Side-chain replacements in a minibinder against an actinomycete HEPN domain protein

A tryptophan on a helix, with a lysine beside it and a leucine one turn along, was the most distinctive residue of the target site. It belonged to a MAE-28990/MAE-18760-like HEPN domain-containing protein from Actinomycetes, and the binder was a 64-residue miniprotein of two helices joined by a loop. All structures and outcomes here came from calculation, and none was measured in the laboratory.

Target sequence: MTAEPVQLQLAENALEDIIGTFTRHTMAAAGYKWNHLRHRIIDGPAGDGIAAERAACWLRMISIVEIFGEALLRELDGDTARPVPGSWSQVTNFLKQRHYIDLHDIPGWDRLEACFLVRNAIAHGLGHFTAKQVEKGVPRKIRGAGVAVRDGMVVITAASLASCADVCRRFITDLDAYPQVGRRHG

Starting binder: MKEKLKEVIKEIEETLEDLQIFTDWLEKTPSDKKKKKERLKMMAGVKNAFTEFKEELEEILKKL

The two are predicted to dock like this:
């Protein structure tokens, strides 16, 4: 067996892909751990495990949408060395700017946005809205999307979970159906 | 509450150790210099976020 230099672009790509895969998986695992640990802090008084489980479900469904959007953007960008998005807003902007996919055109965008607002209330406010969020009309926007708000808190029910799941699945389906995504088969 | 916070703090510490293992691996592994620099900067940001989270919890625990 000879010790020849790597001359194929495929080999160079594969070697780099191993590093990129390990990096992406490490970042995703850190994100999962972050969401998991913040969920454990919002676990309410010992007597209400159902509310905690519903909150965890909501957090995970939104994470799946975010991961899908990031992965799709990465697939559409290809092997180019482009800035990694640091937020959902950047994923939205890059899909529009680089690939002409305006997420605001997707049916149900307003409902998905409301689902993200619920996620933020769970993750940062222990289910309560901050004064800043109230000033911005966040509780009204959430109620407009069909999620109950009582005593300044989001109320997650089996029905609102099902609605969130439907919103997330339809968004993923509609985004995947864009012609830009279909061009990648081969 | 007090025991839950201690458990979460311990898990953050374990996560920071795992992130450091990856960071050390990345630093030692031959790769494109610009991509390595970008990835190391990203890892530093993630480690800082977990460190800030830990510090927030330690402040809460101190006041209990």
């Amino acid at each position: 067996m000879t010790a020849e230099p790597v001359q194929l672009q495929l080999a160079e790509n594969a070697l780099e892909d191993i590093i990129g895969t390990f990096t992406r998986h490490t970042m995703a695992a850190a994100g999962y751990k972050w969401n998991h640990l913040r969920h454990r802090i919002i676990d309410g008084p010992a007597g209400d495990g159902i509310a905690a489980e519903r909150a965890a479900c909501w957090l995970r469904m939104i994470s799946i949408v975010e991961i899908f959007g990031e992965a799709l953007l990465r697939e559409l960008d290809g092997d180019t060395a482009r800035p990694v998005p640091g937020s959902w807003s950047q994923v939205t902007n890059f899909l529009k700017q680089r690939h002409y996919i305006d997420l605001h055109d997707i049916p149900g965008w307003d409902r998905l946005e409301a689902c993200f607002l619920v996620r933020n209330a769970i993750a940062h406010g222990l289910g309560h809205f901050t004064a800043k969020q109230v000033e911005k009309g966040v509780p009204r926007k959430i109620r407009g999307a069909g999620v109950a708000v009582r005593d300044g808190m989001v109320v997650i029910t089996a029905a609102s979970l099902a609605s969130c799941a439907d919103v997330c699945r339809r968004f993923i389906t509609d985004l995947d159906a864009y012609p830009q995504v279909g061009r990648r088969h081969g | 509450m007090k025991e839950k916070l201690k458990e979460v703090i311990k898990e953050i510490e374990e996560t920071l150790e795992d992130l450091q293992i990856f960071t050390d691996w990345l630093e030692k592994t031959p790769s494109d210099k610009k991509k390595k620099k970008e990835r190391l900067k990203m890892m530093a940001g993630v480690k800082n976020a977990f460190t800030e989270f830990k510090e927030e919890l330690e402040e809460i625990l101190k006041k209990l």

In the starting model, the binder's Ala49, Phe50 and Phe53 gathered around that tryptophan, Trp34. Farther along, binder Phe22 and Trp25 covered a patch formed by the target's Ile19, Phe22, Thr23 and Thr26, and salt bridges reached target Glu16 at one end and target Lys33 and Arg40 at the other. Each step made replacements in the baseline, meaning the best binder so far, and was judged against it.

Step 1. Asp32→Asn removed the charge from a binder loop residue that had no lasting contact with the target. The variant was predicted to bind about as well as the baseline and was not kept. Asn32 only grazed target Glu16, so the charge here probably mattered little in this setting.

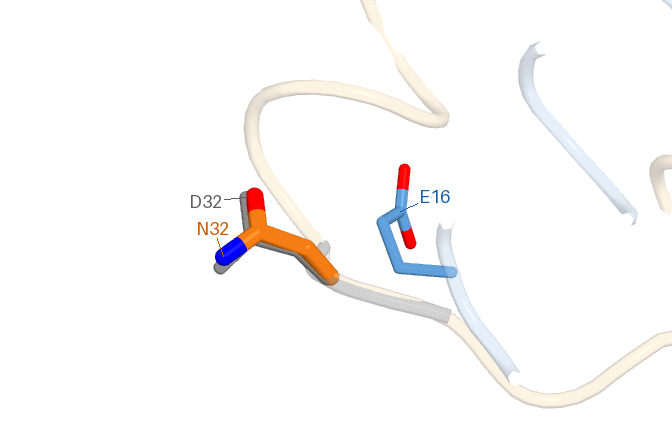
Binder Asp32→Asn near target Glu16, with the old binder laid onto the new pose, the old side chain in gray, the new in orange and the target residue in blue. Throughout, dashed lines are the polar contacts of just the one model drawn; the description keeps to bonds found in a majority of the models.

Step 2. Phe22→Leu + Met42→Phe altered the binder ring lying against target Phe22, Thr23 and Thr26, and the methionine resting on target Met27. The pair was predicted to bind more weakly and was dropped. Both new side chains kept the same partners, and binder Met43 also reached Met27. Leucine may have covered its patch less fully, or the rigid ring may have fitted Met27 less well than a flexible methionine.

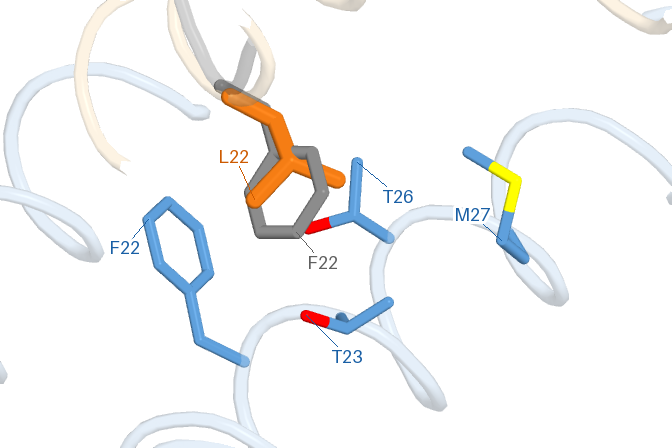
Binder Phe22→Leu with target Phe22, Thr23, Thr26 and Met27, the old binder superposed on the new pose.

Step 3. Ser31→Gly took the side chain off a loop residue that lightly brushed target Glu16 and Ile19. This design was predicted to bind better and became the baseline. Gly31 made the same faint contacts, while binder Lys35 now settled against Glu16. Glycine allows backbone angles that other residues resist, which may have eased the turn between the helices.

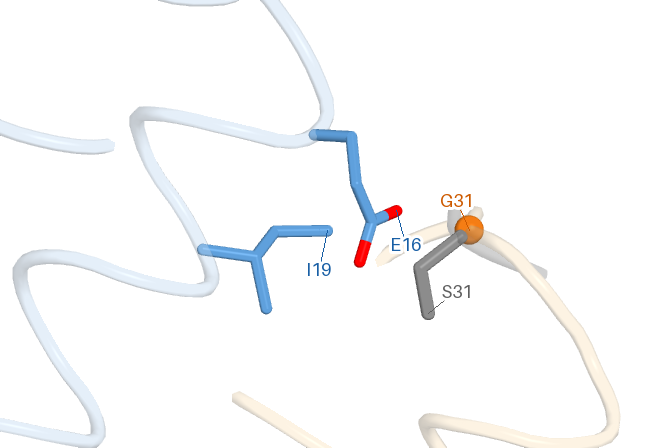
Binder Ser31→Gly beside target Glu16 and Ile19, the old binder superposed on the new pose.

Step 4. Glu11→Gln + Lys35→Leu + Phe53→Val changed both ends of the interface. Binder Glu11 had formed salt bridges with target Lys33 and Arg40 and touched Leu37, binder Lys35 had leaned on target Glu16, and binder Phe53 had spanned target Trp34, Leu37, Arg38 and Ile41. Predicted binding was essentially unchanged, and the baseline stood. Gln11 only skimmed Lys33, Leu35 stayed on Glu16, and Val53 reached Trp34 alone. The binder also lost its Glu7 bridge to Arg40 and its other contacts with Ile41. Gains elsewhere may have compensated: binder Ile12 met Leu37, binder Met43 met target Met27, and binder Trp25 hydrogen-bonded to the backbone of target Ala162.

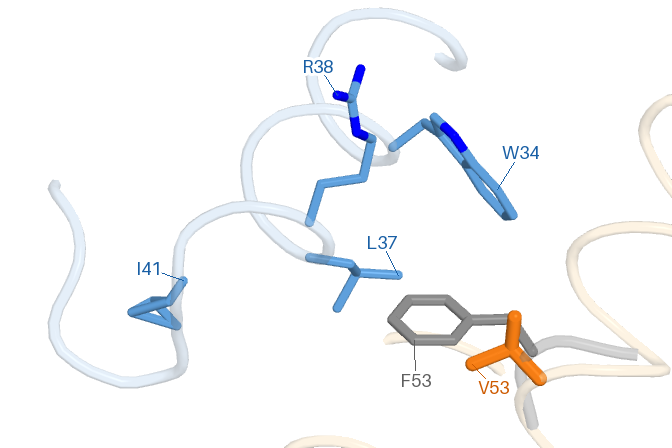
Binder Phe53→Val with target Trp34, Leu37, Arg38 and Ile41.

Step 5. Glu7→Gly + Val8→Phe + Val46→Ile replaced a glutamate paired with target Arg40, a valine on target Leu37 and Ile41, and a valine on target Met27. The combination was predicted to bind more tightly, and all three were carried forward. Gly7 made no stable contact, Phe8 lay on Leu37, and Ile46 stayed on Met27, while binder Phe53 and Leu57 came away from Ile41. The larger hydrophobic side chains may have covered their partners better, though no single replacement could be credited.

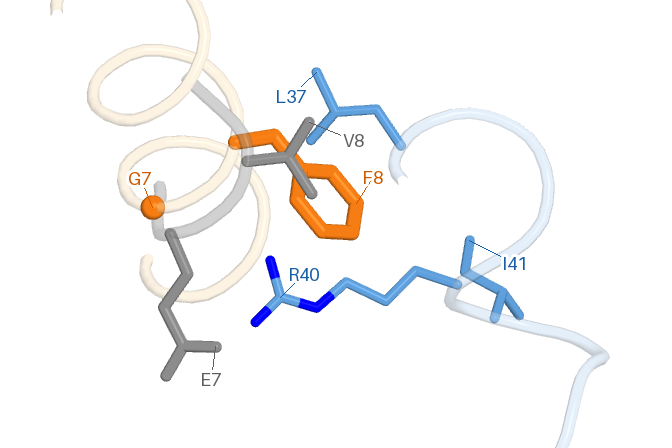
Binder Val8→Phe and Glu7→Gly with target Leu37, Arg40 and Ile41.

Step 6. Phe53→Trp enlarged the ring that sat against target Trp34 and Leu37. The result was predicted to bind worse, so phenylalanine stayed. Trp53 kept both partners and added target Arg38, but far away binder Lys35 left target Glu16. The bulkier indole may have disturbed the seating of the second helix.

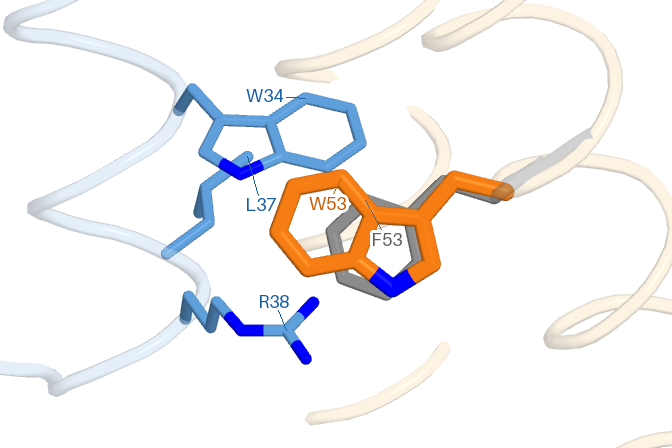
Binder Phe53→Trp with target Trp34, Leu37 and Arg38.

Step 7. Gly7→Glu returned the original residue to a position where glycine had made no persistent target contact. The design was predicted to bind better and became the baseline. Glu7 did not recover its bridge to target Arg40 or find another partner, so contacts did not explain the gain. Glutamate favors a helix far more than glycine does and may have steadied the first helix.

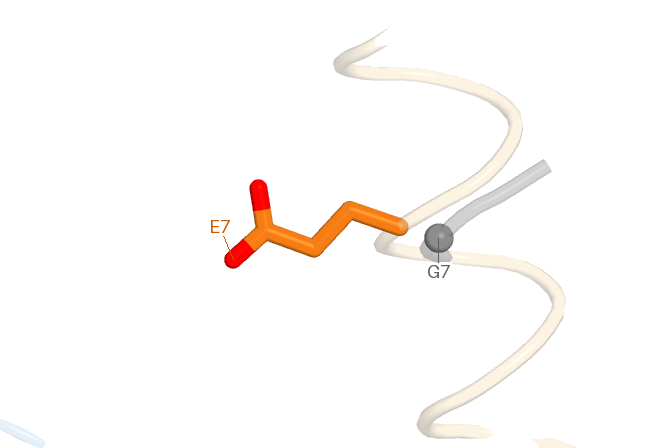
Binder Gly7→Glu, with no target residue near enough to be drawn.

Step 8. Phe22→Tyr + Met43→Tyr + Ile46→Ala changed the binder ring then touching target Phe22, Thr26 and Ala158, along with two residues on target Met27. This variant was predicted to bind more weakly and was discarded. Tyr22 kept its neighbors and hydrogen-bonded to target Arg54, Tyr43 lay on target Thr23 and Met27 and hydrogen-bonded to Thr26, and Ala46 still reached Met27. The new bonds may not have repaid the cost of stripping water from the hydroxyls, or alanine may have left Met27 poorly covered.

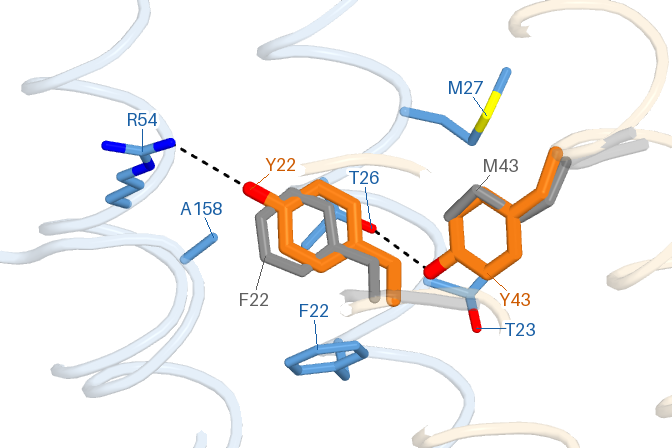
Binder Phe22→Tyr and Met43→Tyr with target Phe22, Thr23, Thr26, Met27, Arg54 and Ala158.

Step 9. Pro30→Ile replaced a loop proline that touched target Ala3 and whose backbone hydrogen-bonded to target Arg169. With isoleucine the design was predicted to bind worse, and proline was retained. Ile30 contacted target Ile19 instead. Binder Arg39 lost both Ile19 and its salt bridge to target Glu16, and binder Met43 left target Met27, although binder Ile21 gained target Ala159. Proline's rigidity probably held the loop in a shape that suited the neighboring contacts.

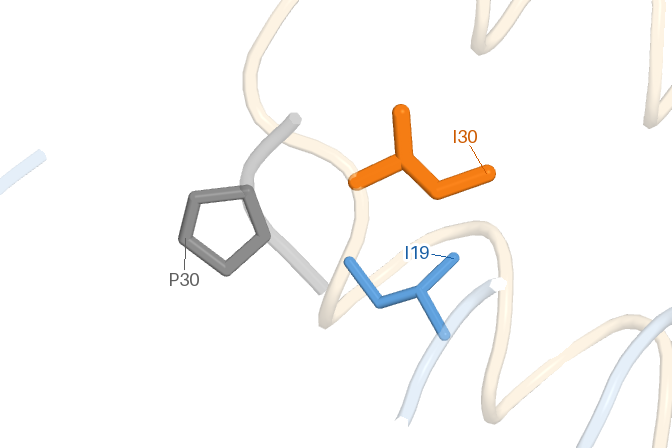
Binder Pro30→Ile beside target Ile19, the old binder superposed on the new pose.

Step 10. Trp25→Met removed an indole that lay among target Ile19, Phe22, Ala162, Ala165 and Arg169, with hydrogen bonds to target Asp166 and the Ala162 backbone. The variant was predicted to bind more weakly and was set aside. Met25 reached only Ile19, Phe22 and Ala162. Binder Lys28 lost its salt bridge to Asp166, and binder Pro30 its backbone bond to Arg169. Methionine, though hydrophobic, lacks the broad ring and NH donor that this pocket appeared to prefer.

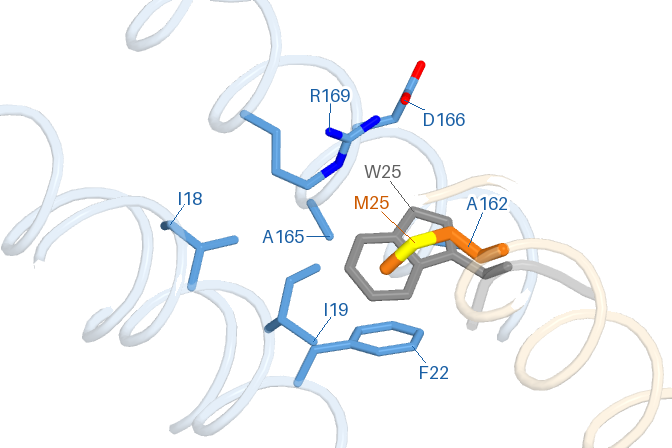
Binder Trp25→Met among target Ile19, Phe22, Ala162, Ala165, Asp166 and Arg169.

Step 11. Trp25→Arg + Pro30→Tyr + Glu56→Gln changed the same indole, the proline at target Ala3 and Arg169, and a glutamate bridged to target Arg38. This design was predicted to bind far worse and was not kept. It could not be placed reliably on the target, so no new contacts could be read. A positive charge in a largely nonpolar pocket beside Arg169 was a plausible cause, but the other replacements may have contributed.

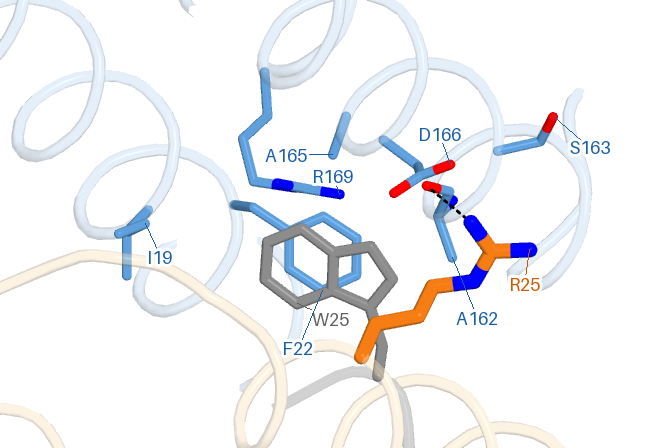
Binder Trp25→Arg with target Ile19, Phe22, Ala162, Ala165, Asp166 and Arg169.

Step 12. Thr15→Gln + Asp32→Asn altered a threonine against target Lys33 and the loop aspartate, whose backbone by now hydrogen-bonded to target Glu16. The pair was predicted to bind more tightly, and both entered the baseline. Each kept its predecessor's contact, leaving no obvious explanation. Glutamine suits a helix better than threonine, and asparagine avoids a negative charge near Glu16. Asn32 alone had been neutral in step 1, which hinted at Gln15, but the loop had changed since then.

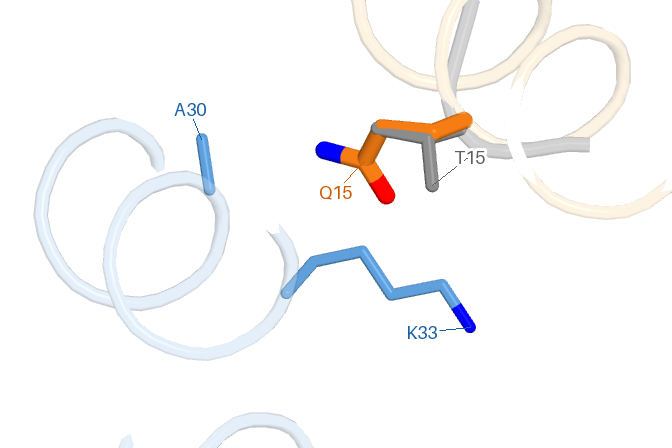
Binder Thr15→Gln with target Ala30 and Lys33.

Step 13. Ile21→His put a polar ring where isoleucine had rested on target Ala158. The variant was predicted to bind far more weakly, and isoleucine stayed. His21 found no stable partner, binder Phe22 also left Ala158, and binder Trp25 lost target Arg169 and its bond to the target's Ala162 backbone. Binder Phe22 did gain target Thr23, and binder Lys35 regained target Glu16. Nonpolar contact with the small alanine seemed to help seat this stretch of helix.

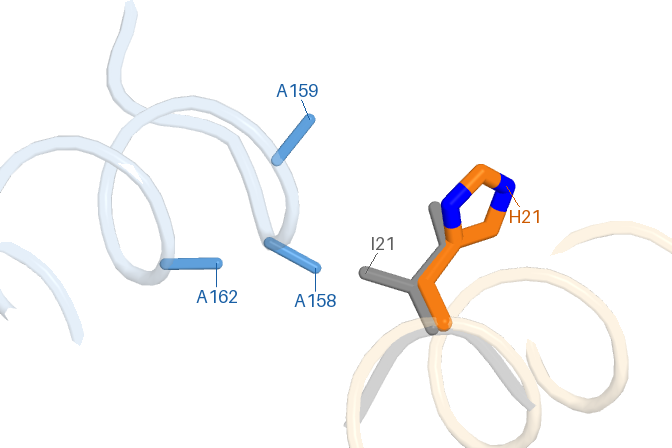
Binder Ile21→His with target Ala158, Ala159 and Ala162.

Step 14. Trp25→Met + Leu26→Gln + Gly31→Ala replaced the indole in its pocket, a leucine in slight contact with target Ile19 and Thr23, and the glycine that skimmed target Met1, Glu16 and Ile19. The combination was predicted to bind far worse and was dropped. Met25 touched target Phe22, Ala165 and Asp166 without hydrogen bonds, Gln26 lay on Ile19 and hydrogen-bonded to Thr23, and Ala31 grazed Glu16. Binder Pro30 lost its bond to target Arg169, and binder Arg39 left Ile19. The setback exceeded that of Met25 alone, on an earlier baseline, suggesting a further cost from Gln26 or Ala31.

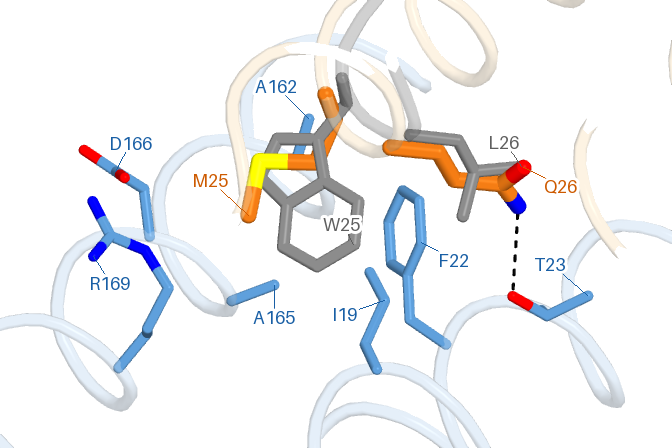
Binder Trp25→Met and Leu26→Gln with target Ile19, Phe22, Thr23, Ala162, Ala165, Asp166 and Arg169.

Step 15. Met42→Leu + Glu56→Tyr changed a methionine on target Met27 and the glutamate paired with target Arg38. Predicted to bind much more weakly, this design was also discarded. The binder shifted on the target, with Leu42 out of regular contact and Tyr56 against target Leu126. Binder Asp18 lost its salt bridge to target Arg54, and both it and binder Ile21 left target Ala158, while contacts formed with target Glu16, Arg40 and Ile41. Either replacement could have drawn the binder out of its earlier position.

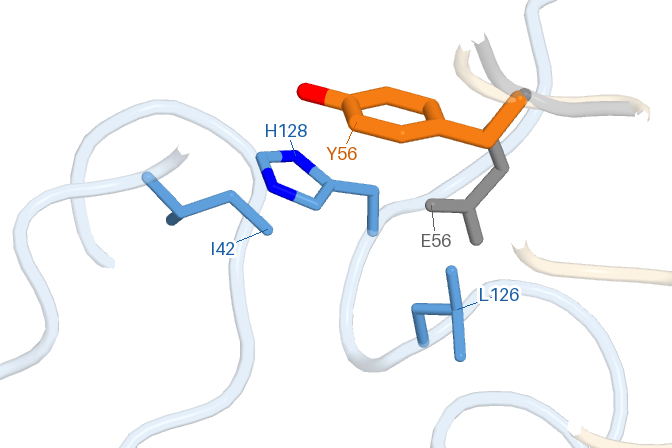
Binder Glu56→Tyr with target Ile42, Leu126 and His128, the old binder superposed on the new pose.

Step 16. Ile60→Glu placed a charge near the end of the second helix, where isoleucine had no sustained target contact. The design was predicted to bind better and was kept. Glu60 did not engage the target either. Binder Phe22 traded target Ala158 for Thr23, and binder Lys35 and Phe50 gained target Glu16 and Ala30, respectively. Binder Ile46 left target Met27, and binder Trp25 no longer pressed against target Asp166 but kept the hydrogen bond. These shifts gave no clear reason, though glutamate may have suited an exposed helical position better.

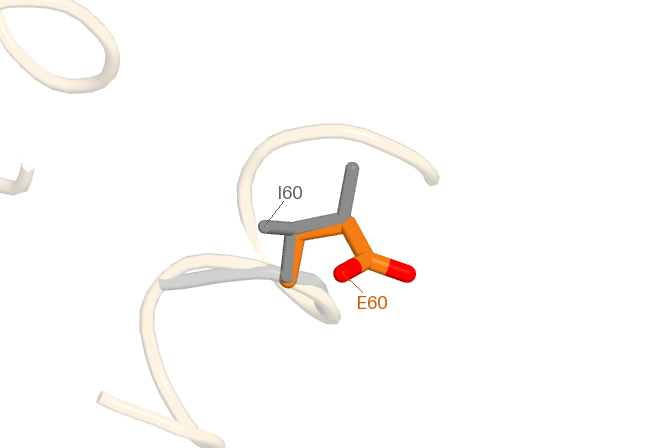
Binder Ile60→Glu, with no target residue near enough to be drawn.

The design from step 16 was the best overall, carrying Val8→Phe + Thr15→Gln + Ser31→Gly + Asp32→Asn + Val46→Ile + Ile60→Glu. It was predicted to bind far better than the starting binder, and its interface was modelled with confidence.

Final binder: MKEKLKEFIKEIEEQLEDLQIFTDWLEKTPGNKKKKKERLKMMAGIKNAFTEFKEELEEELKKL

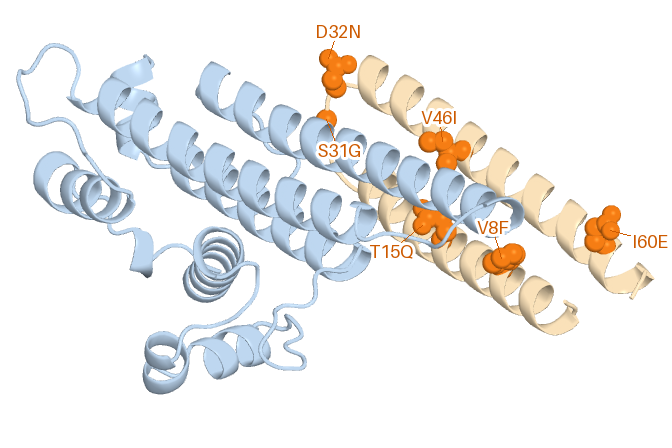
The final complex, with the target in pale blue, the binder in pale orange and the side chains that differ from the start as orange spheres.

For this target, the predictions favored a binder with an aromatic and nonpolar face: Trp25 between target Ile19, Phe22 and the helix bearing Asp166, Ile21 on target Ala158, and phenylalanines at binder position 22 by target Thr26, at 8 on target Leu37, and at 50 and 53 around target Trp34. Binder Met42 and Met43 covered target Met27. Around this face, binder Glu11, Asp18, Lys28 and Arg39 paired with target Lys33, Arg54, Asp166 and Glu16, respectively, although none of these bridges was tested alone.

The predictions also favored Pro30 and Gly31 in the binder's loop and glutamate at the noncontacting positions 7 and 60. They disfavored histidine at 21, methionine at 25, isoleucine at 30 and tryptophan at 53, where a smaller valine was tolerated in combination. Replacements of binder Phe22, Met42 or Glu56 fared poorly too, but always in company. Extra hydrogen bonds did not guarantee tighter predicted binding, and several gains came at positions with little or no target contact.